Scientist: The target is a glyoxalase-like domain-containing protein from Gammaproteobacteria: MSGPAQFGVIVYTANPAGLAHFYLELFDMVELKSTPELVSLGKEGLNIVLHSPPQGIEFTSPGPVKAFITVASIRDSKSRAEQLGGTALEGEWSNPIFKVANILDPENNPIQLREFI

The starting nanobody, numbered sequentially along its chain, is: QVQLQESGGGLVQAGGSLRLSCAASGRTSNIYIMGWYRQAPGKERELVATIGAKDLINYADSVRGRFTIARDNAKNTVYLQMNSLNPEDTAVYYCNAKSLGGGPFGIYRYWGQGTQVTVSS

The predicted pose of the binder on its target:
Amino acid sequence: MSGPAQFGVIVYTANPAGLAHFYLELFDMVELKSTPELVSLGKEGLNIVLHSPPQGIEFTSPGPVKAFITVASIRDSKSRAEQLGGTALEGEWSNPIFKVANILDPENNPIQLREFI
Amino acid sequence: QVQLQESGGGLVQAGGSLRLSCAASGRTSNIYIMGWYRQAPGKERELVATIGAKDLINYADSVRGRFTIARDNAKNTVYLQMNSLNPEDTAVYYCNAKSLGGGPFGIYRYWGQGTQVTVSS
Repeated sequence: MSGPAQFGVIVYTANPAGLAHFYLELFDMVELKSTPELVSLGKEGLNIVLHSPPQGIEFTSPGPVKAFITVASIRDSKSRAEQLGGTALEGEWSNPIFKVANILDPENNPIQLREFI
Repeated sequence: QVQLQESGGGLVQAGGSLRLSCAASGRTSNIYIMGWYRQAPGKERELVATIGAKDLINYADSVRGRFTIARDNAKNTVYLQMNSLNPEDTAVYYCNAKSLGGGPFGIYRYWGQGTQVTVSS
């Protein structure tokens, strides 16, 4: 079903198409919309919207919000992230339900990877 | 768990140069951005420059072309080369580090003690 997204996050970037490529390839997302100002990606009811910044706004560091995305394998996703221009960070942690680790996208936005046990 | 030690501040004439250093120690393996902020008297702290993973660099517009940030990963140290200084650059300069530290939790931020830069006309 196509329509406006009801759940998602916006990632501000000077290069929506370039940054979207990372998420598309790493997480097997689908492109829902593409304009010069934004690319909207979807997976499992979540949207990630790569959006050009509003004029006069400078984003100098990530805020306190960190996205998480469930993957089949943390190890494989870390390796693929490095191939796609992101950065795999050290460490892996678990509870009885899932393992987690951290990566950065190519613009140093943090992402938690999760893998069900 | 991260300590930041700044050095290199001081008094300099307008048009001169200074080089700031910030050495990180402690639990440094998950630091992903380091950088410099500054605060002049009566003003809010503002970004000067950052360097992140894969050498992603950002500068404030007010310093672009005059300041250069660089990193020595072997020493966990970042440098700020400040050229063509003017009195408006007078401030306390703070080193900052961002880390996804030892756990599944959020972003940790660490600050140095600050180093004074004074530019006289």

All structures and binding changes here are computed predictions, not measurements.

Tell me whether N30Y with G52S affects binding. Binder N30 grazes target L89 and E90, and binder G52 grazes target N108.

Colleague: It seems to: predicted binding weakens sharply. No reliable pose emerges, so contacts can't tell us which swap is responsible.

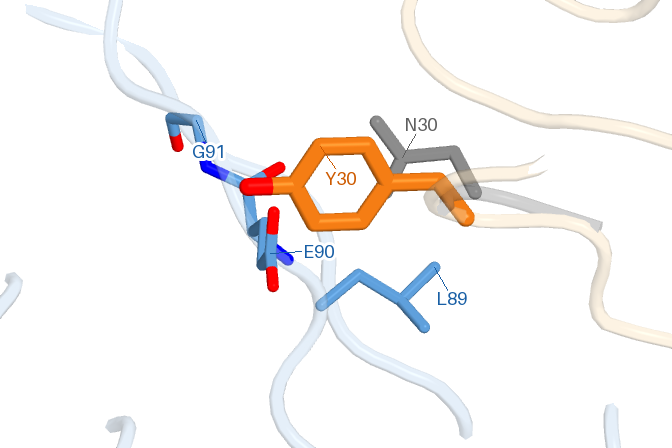
N30Y laid onto the earlier pose, with the old side chain gray, the new one orange, and target L89, E90 and G91 blue. Dashes in these pictures mark polar contacts in a single prediction; a bond that most other predictions lack is treated as absent in the text.

Scientist: Any binding benefit from N30K with A53L? In CDR2, A53 rests on target T87 and makes a backbone hydrogen bond to target N108.

Colleague: None. The pair is a large predicted liability. The binder again can't be placed with confidence, leaving the cause unclear.

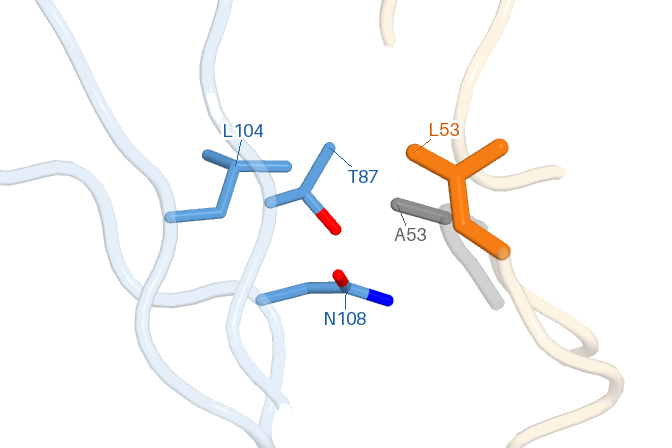
A53L with target T87, L104 and N108.

Scientist: Does Y32L with G101V improve complementarity? Y32 in CDR1 lies against target L104, while G101 in CDR3 brushes target W93.

Colleague: No, modelled binding worsens. L32 meets target L89 instead, and V101 finds no steady partner. The binder gains contacts with target P62 but loses those with T60 and Q112. Leaving target L104 may hurt, though either swap could be responsible.

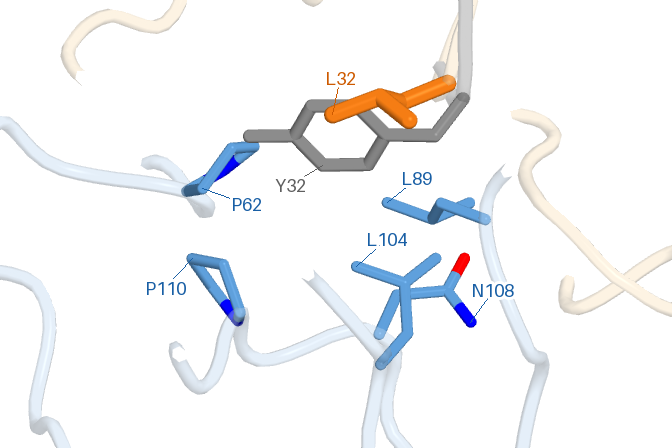
Y32L with target P62, L89, L104, N108 and P110.

Scientist: Is G103Y a gain or a loss, in your view? This CDR3 glycine only skims target W93 and N102.

Colleague: Seemingly neither; a predicted wash. Y103 settles against target W93, F98 and V100, but binder P104 loses its hold on target W93 and Q112. The changes plausibly cancel.

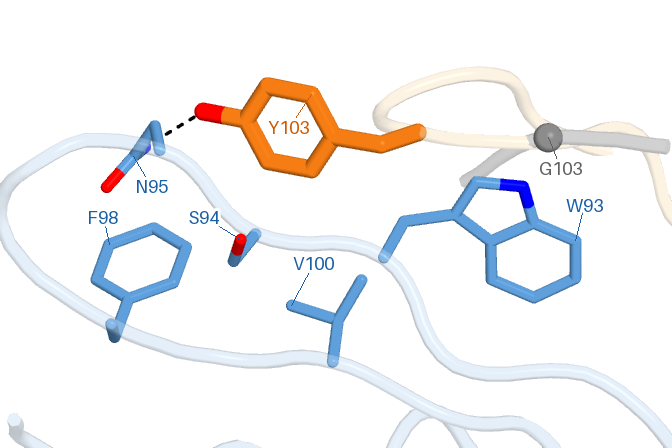
G103Y with target W93, F98 and V100.

Scientist: Tell me whether N30V alone, in CDR1 beside target L89 and E90, affects binding.

Colleague: It doesn't appear to in the prediction. V30 has no stable contact. Binder L100 gains a backbone hydrogen bond to target N102, while binder K98 leaves target S61. The asparagine seems dispensable.

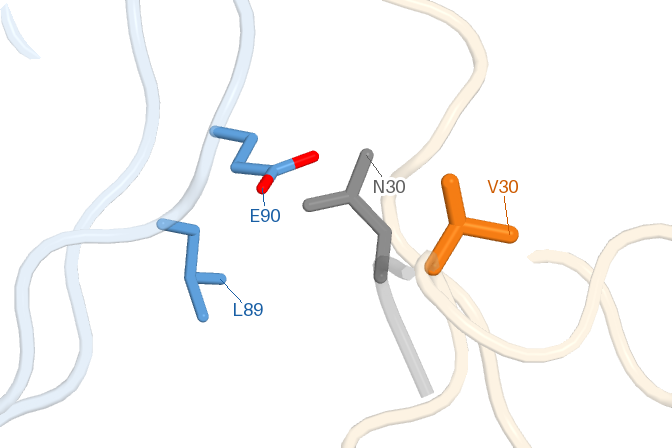
N30V with target L89 and E90.

Scientist: Any benefit from Y59N? This CDR2 tyrosine hardly reaches target E58.

Colleague: No predicted benefit, no harm. N59 makes no lasting contact, and binder F105 loses its backbone hydrogen bond to target K66. The tyrosine is probably too peripheral to matter much.

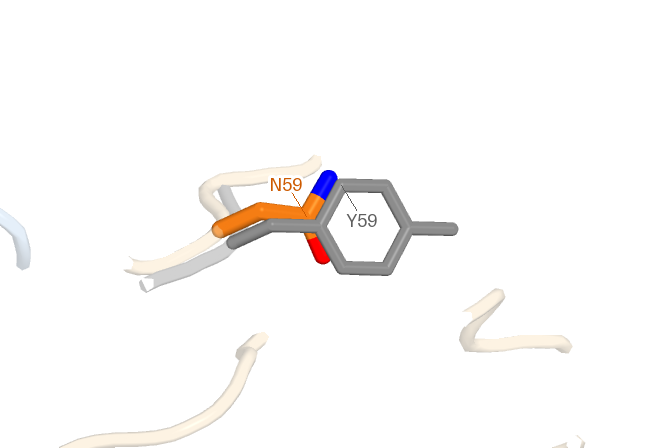
Y59N, with no target residue near enough to draw.

Scientist: Does R109A improve complementarity? R109 in CDR3 hydrogen-bonds to the backbone of target P62.

Colleague: No, computed binding is about unchanged. That bond disappears, as does binder K98's contact with target S61. Perhaps the bond is worth little because water can replace it.

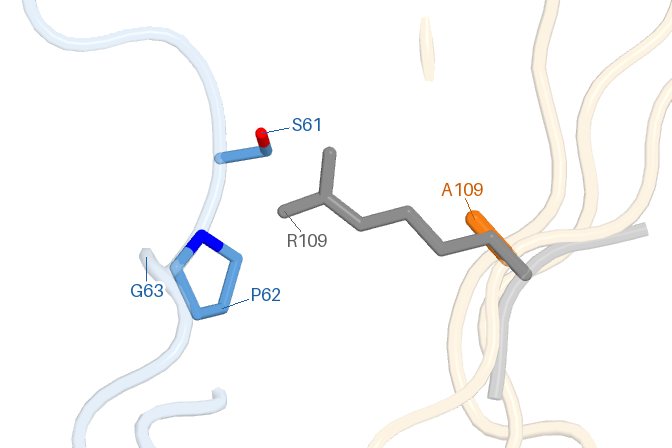
R109A with target S61, P62 and G63.

Scientist: Is A53V with N58D a gain or a loss? Both are in CDR2, where A53 touches target T87 and N108, and binder N58 has no steady partner.

Colleague: A predicted loss, so the starting design remains the current lead. V53 keeps alanine's contacts and adds target L104, D58 stays unengaged, and hydrogen bonds appear elsewhere to target G86 and S61. These contacts don't explain the decline.

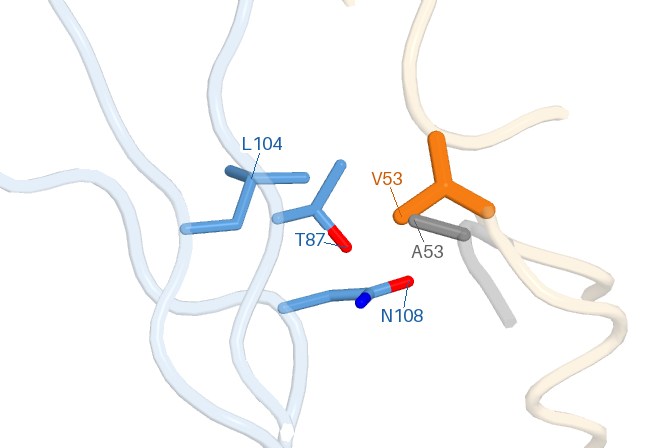
A53V with target T87, L104 and N108.

Scientist: Tell me whether P104F affects binding. This CDR3 proline leans on target W93 and makes a backbone hydrogen bond to target Q112.

Colleague: It seems to: predicted binding improves, making this the current lead. F104 gives up that bond but spreads across target W93, S94, N95, F98 and V100. Binder Y32 and L100 also reach target P62 and K66, respectively. The phenyl ring likely helps by covering aromatic, nonpolar surface beyond proline's reach.

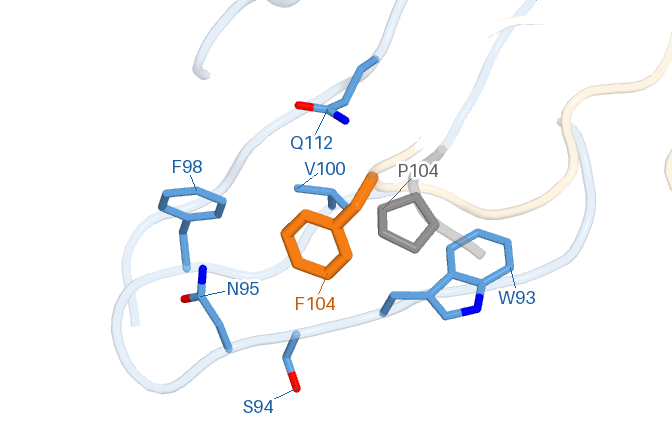
P104F with target W93, S94, N95, F98, V100 and Q112.

Scientist: Any benefit from adding K98L and G102T in CDR3? K98 now sits on target P62, and G102 lightly touches target K66, W93 and N102.

Colleague: Yes, a predicted benefit, and both join the current lead. L98 keeps target P62 and T102 nestles against target W93, although binder L100 leaves target K66. Leucine may suit the proline ring without the cost of burying a charge, and threonine may cover more tryptophan, but their contributions can't be separated.

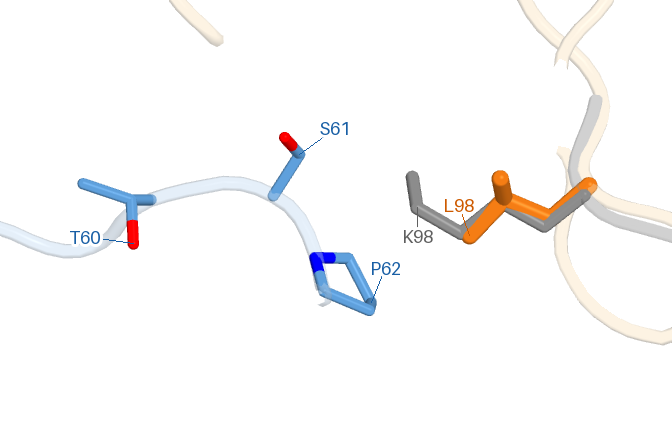
K98L with target T60, S61 and P62.

Scientist: Does L100R with I107P improve complementarity? In CDR3, L100 contacts target L89, N102 and P110, while I107 contacts target P64.

Colleague: No, predicted binding worsens greatly, with no dependable pose. Arginine may force a charge into a largely nonpolar site, or proline may distort the loop.

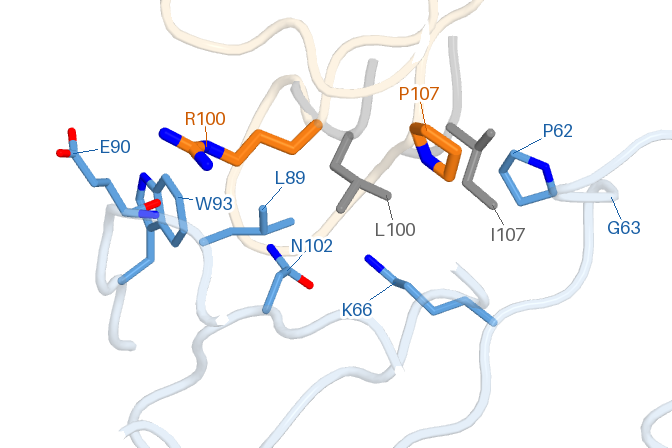
L100R and I107P with target P62, K66, L89, W93 and N102.

Scientist: Is N30W with A53Y a gain or a loss? Binder N30 just reaches target E90, and binder A53 still holds target T87 and N108.

Colleague: Seemingly a loss, as modelled. W30 meets target W93, while Y53 keeps alanine's contacts and adds target L89 and L104. The wider contact leaves the loss unexplained.

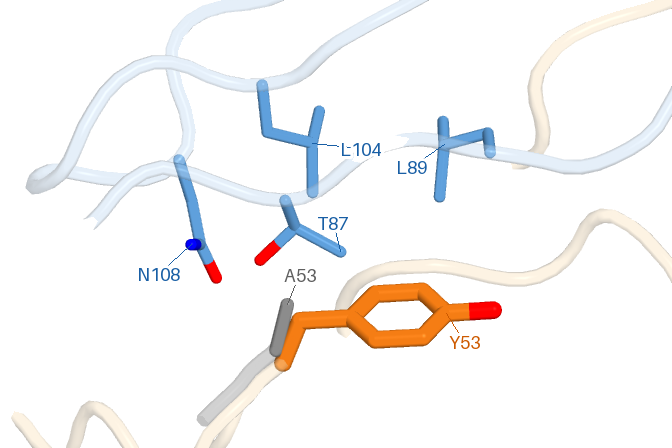
A53Y with target T87, L89, L104 and N108.

Scientist: Tell me whether Y32L alone affects binding. The tyrosine still rests on target L104.

Colleague: It seems to: computed binding weakens greatly. L32 shifts to target L89, which binder L100 no longer touches. With the swap isolated, the inference is firmer: an aromatic ring probably fits against target L104 in a way branched leucine can't.

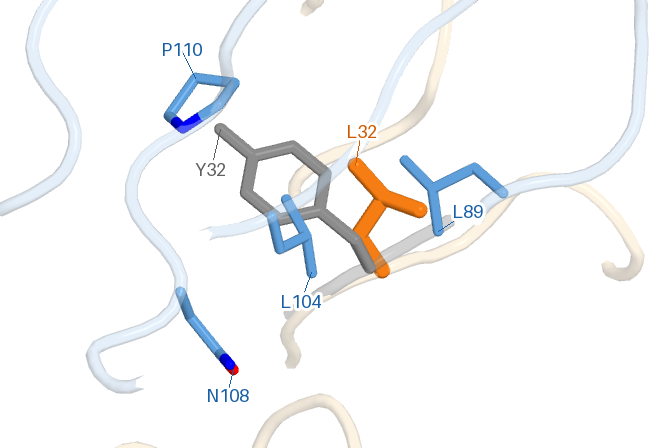
Y32L with target L89, L104, N108 and P110.

Scientist: Any benefit from N30D with Y32F? The old residues graze target E90 and lean on target L104, respectively.

Colleague: Yes, a predicted benefit, and this becomes the current lead. F32 covers target L104 and P110, while D30 has no steady partner. Binder G103 gains backbone hydrogen bonds to target K66 and Q112. Binder L100 trades target L89 for K66, and binder I107 leaves target P64. A ring without the hydroxyl may suit this nonpolar patch, though neither swap is isolated.

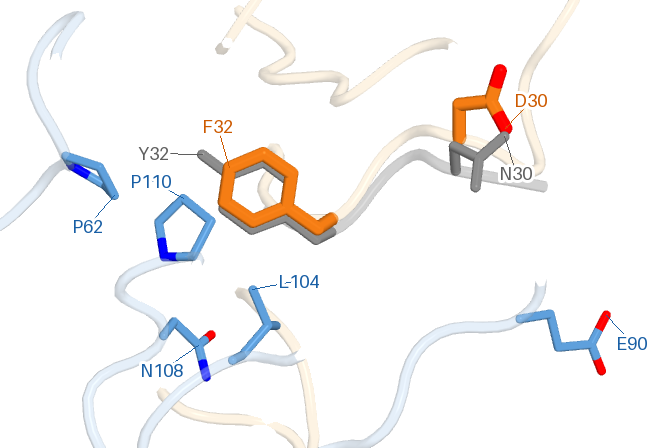
Y32F and N30D with target P62, E90, L104, N108 and P110.

Scientist: Does L56K with F104G improve complementarity? L56 in CDR2 lies along target E107 and N108, and binder F104 covers the patch around target W93.

Colleague: No, predicted binding falls steeply. K56 touches target P106, with no salt bridge to E107. G104 makes backbone hydrogen bonds to target K66 and N102, but the ring's contacts vanish and binder T102 leaves target W93. Uncovering that patch is probably costly, and lysine may contribute.

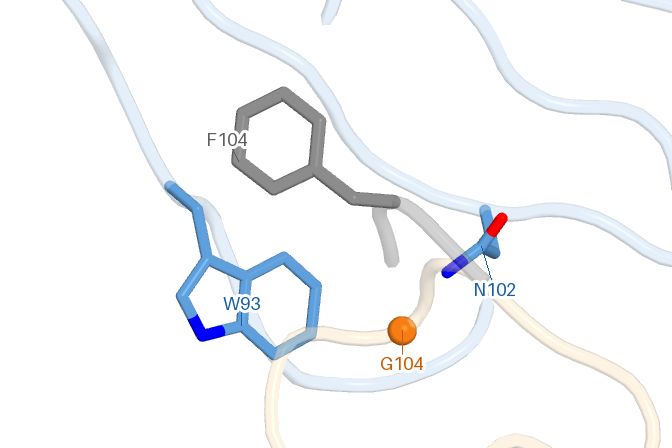
F104G with target W93 and N102, the old binder laid onto the new pose.

Scientist: Is F32L with G103R a gain or a loss? Binder F32 covers target L104 and P110, and binder G103 bonds through its backbone to target K66 and Q112.

Colleague: A large predicted loss. L32 again moves to target L89. R103 loses glycine's bonds and lies on target W93, which binder T102 and F104 both leave. Each swap plausibly disrupts a different patch.

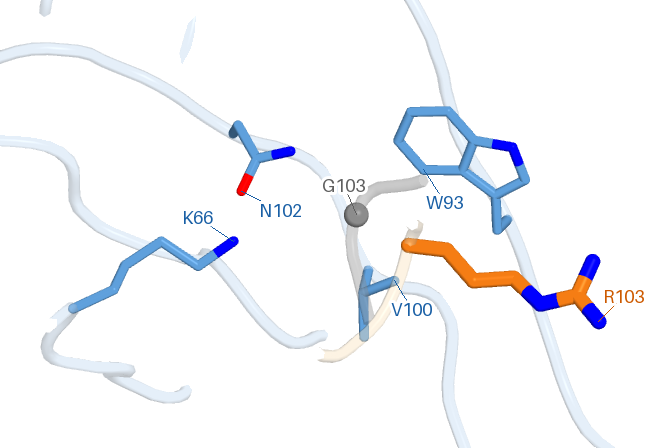
G103R with target K66, W93, V100 and N102.

Scientist: Which design comes out best?

Colleague: The one carrying N30D, Y32F, K98L, G102T and P104F, predicted to bind far better than the start, with a confidently modelled interface: QVQLQESGGGLVQAGGSLRLSCAASGRTSDIFIMGWYRQAPGKERELVATIGAKDLINYADSVRGRFTIARDNAKNTVYLQMNSLNPEDTAVYYCNALSLGTGFFGIYRYWGQGTQVTVSS

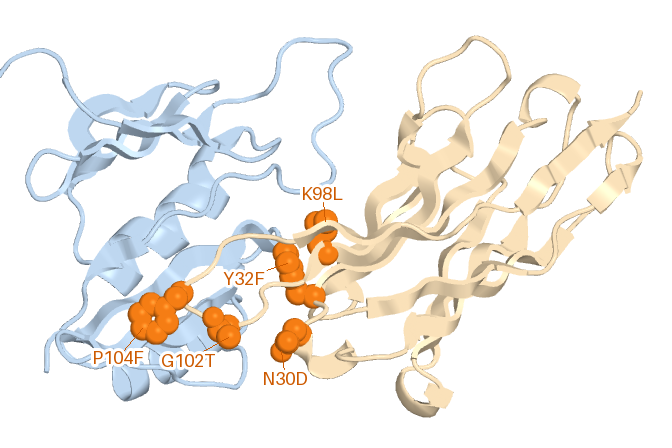
The whole final complex, with the target pale blue, the binder pale orange and side chains changed from the start as orange spheres.

Scientist: What does this target want from a binder?

Colleague: The predictions favor aromatic rings at binder position 104, over target W93, F98 and V100, and at binder position 32, against target L104 and P110.

Evidence from paired swaps is less certain. It favors binder L98 on target P62, binder T102 on target W93, and keeping binder L100 against target N102 and P110. Binder G103 supplies backbone hydrogen bonds, although tyrosine is neutral there in the starting design. In CDR2, the best design keeps A53, L56 and an untested salt bridge from K54 to target E82. Binder positions 30, 59 and 109 each tolerate a swap.

The clearest thing to avoid is leucine at binder position 32. Larger residues at 53, arginine at 100 or 103, proline at 107, lysine at 56 and glycine at 104 are suspect, though each appears only in a pair. Extra contacts alone don't ensure better predicted binding.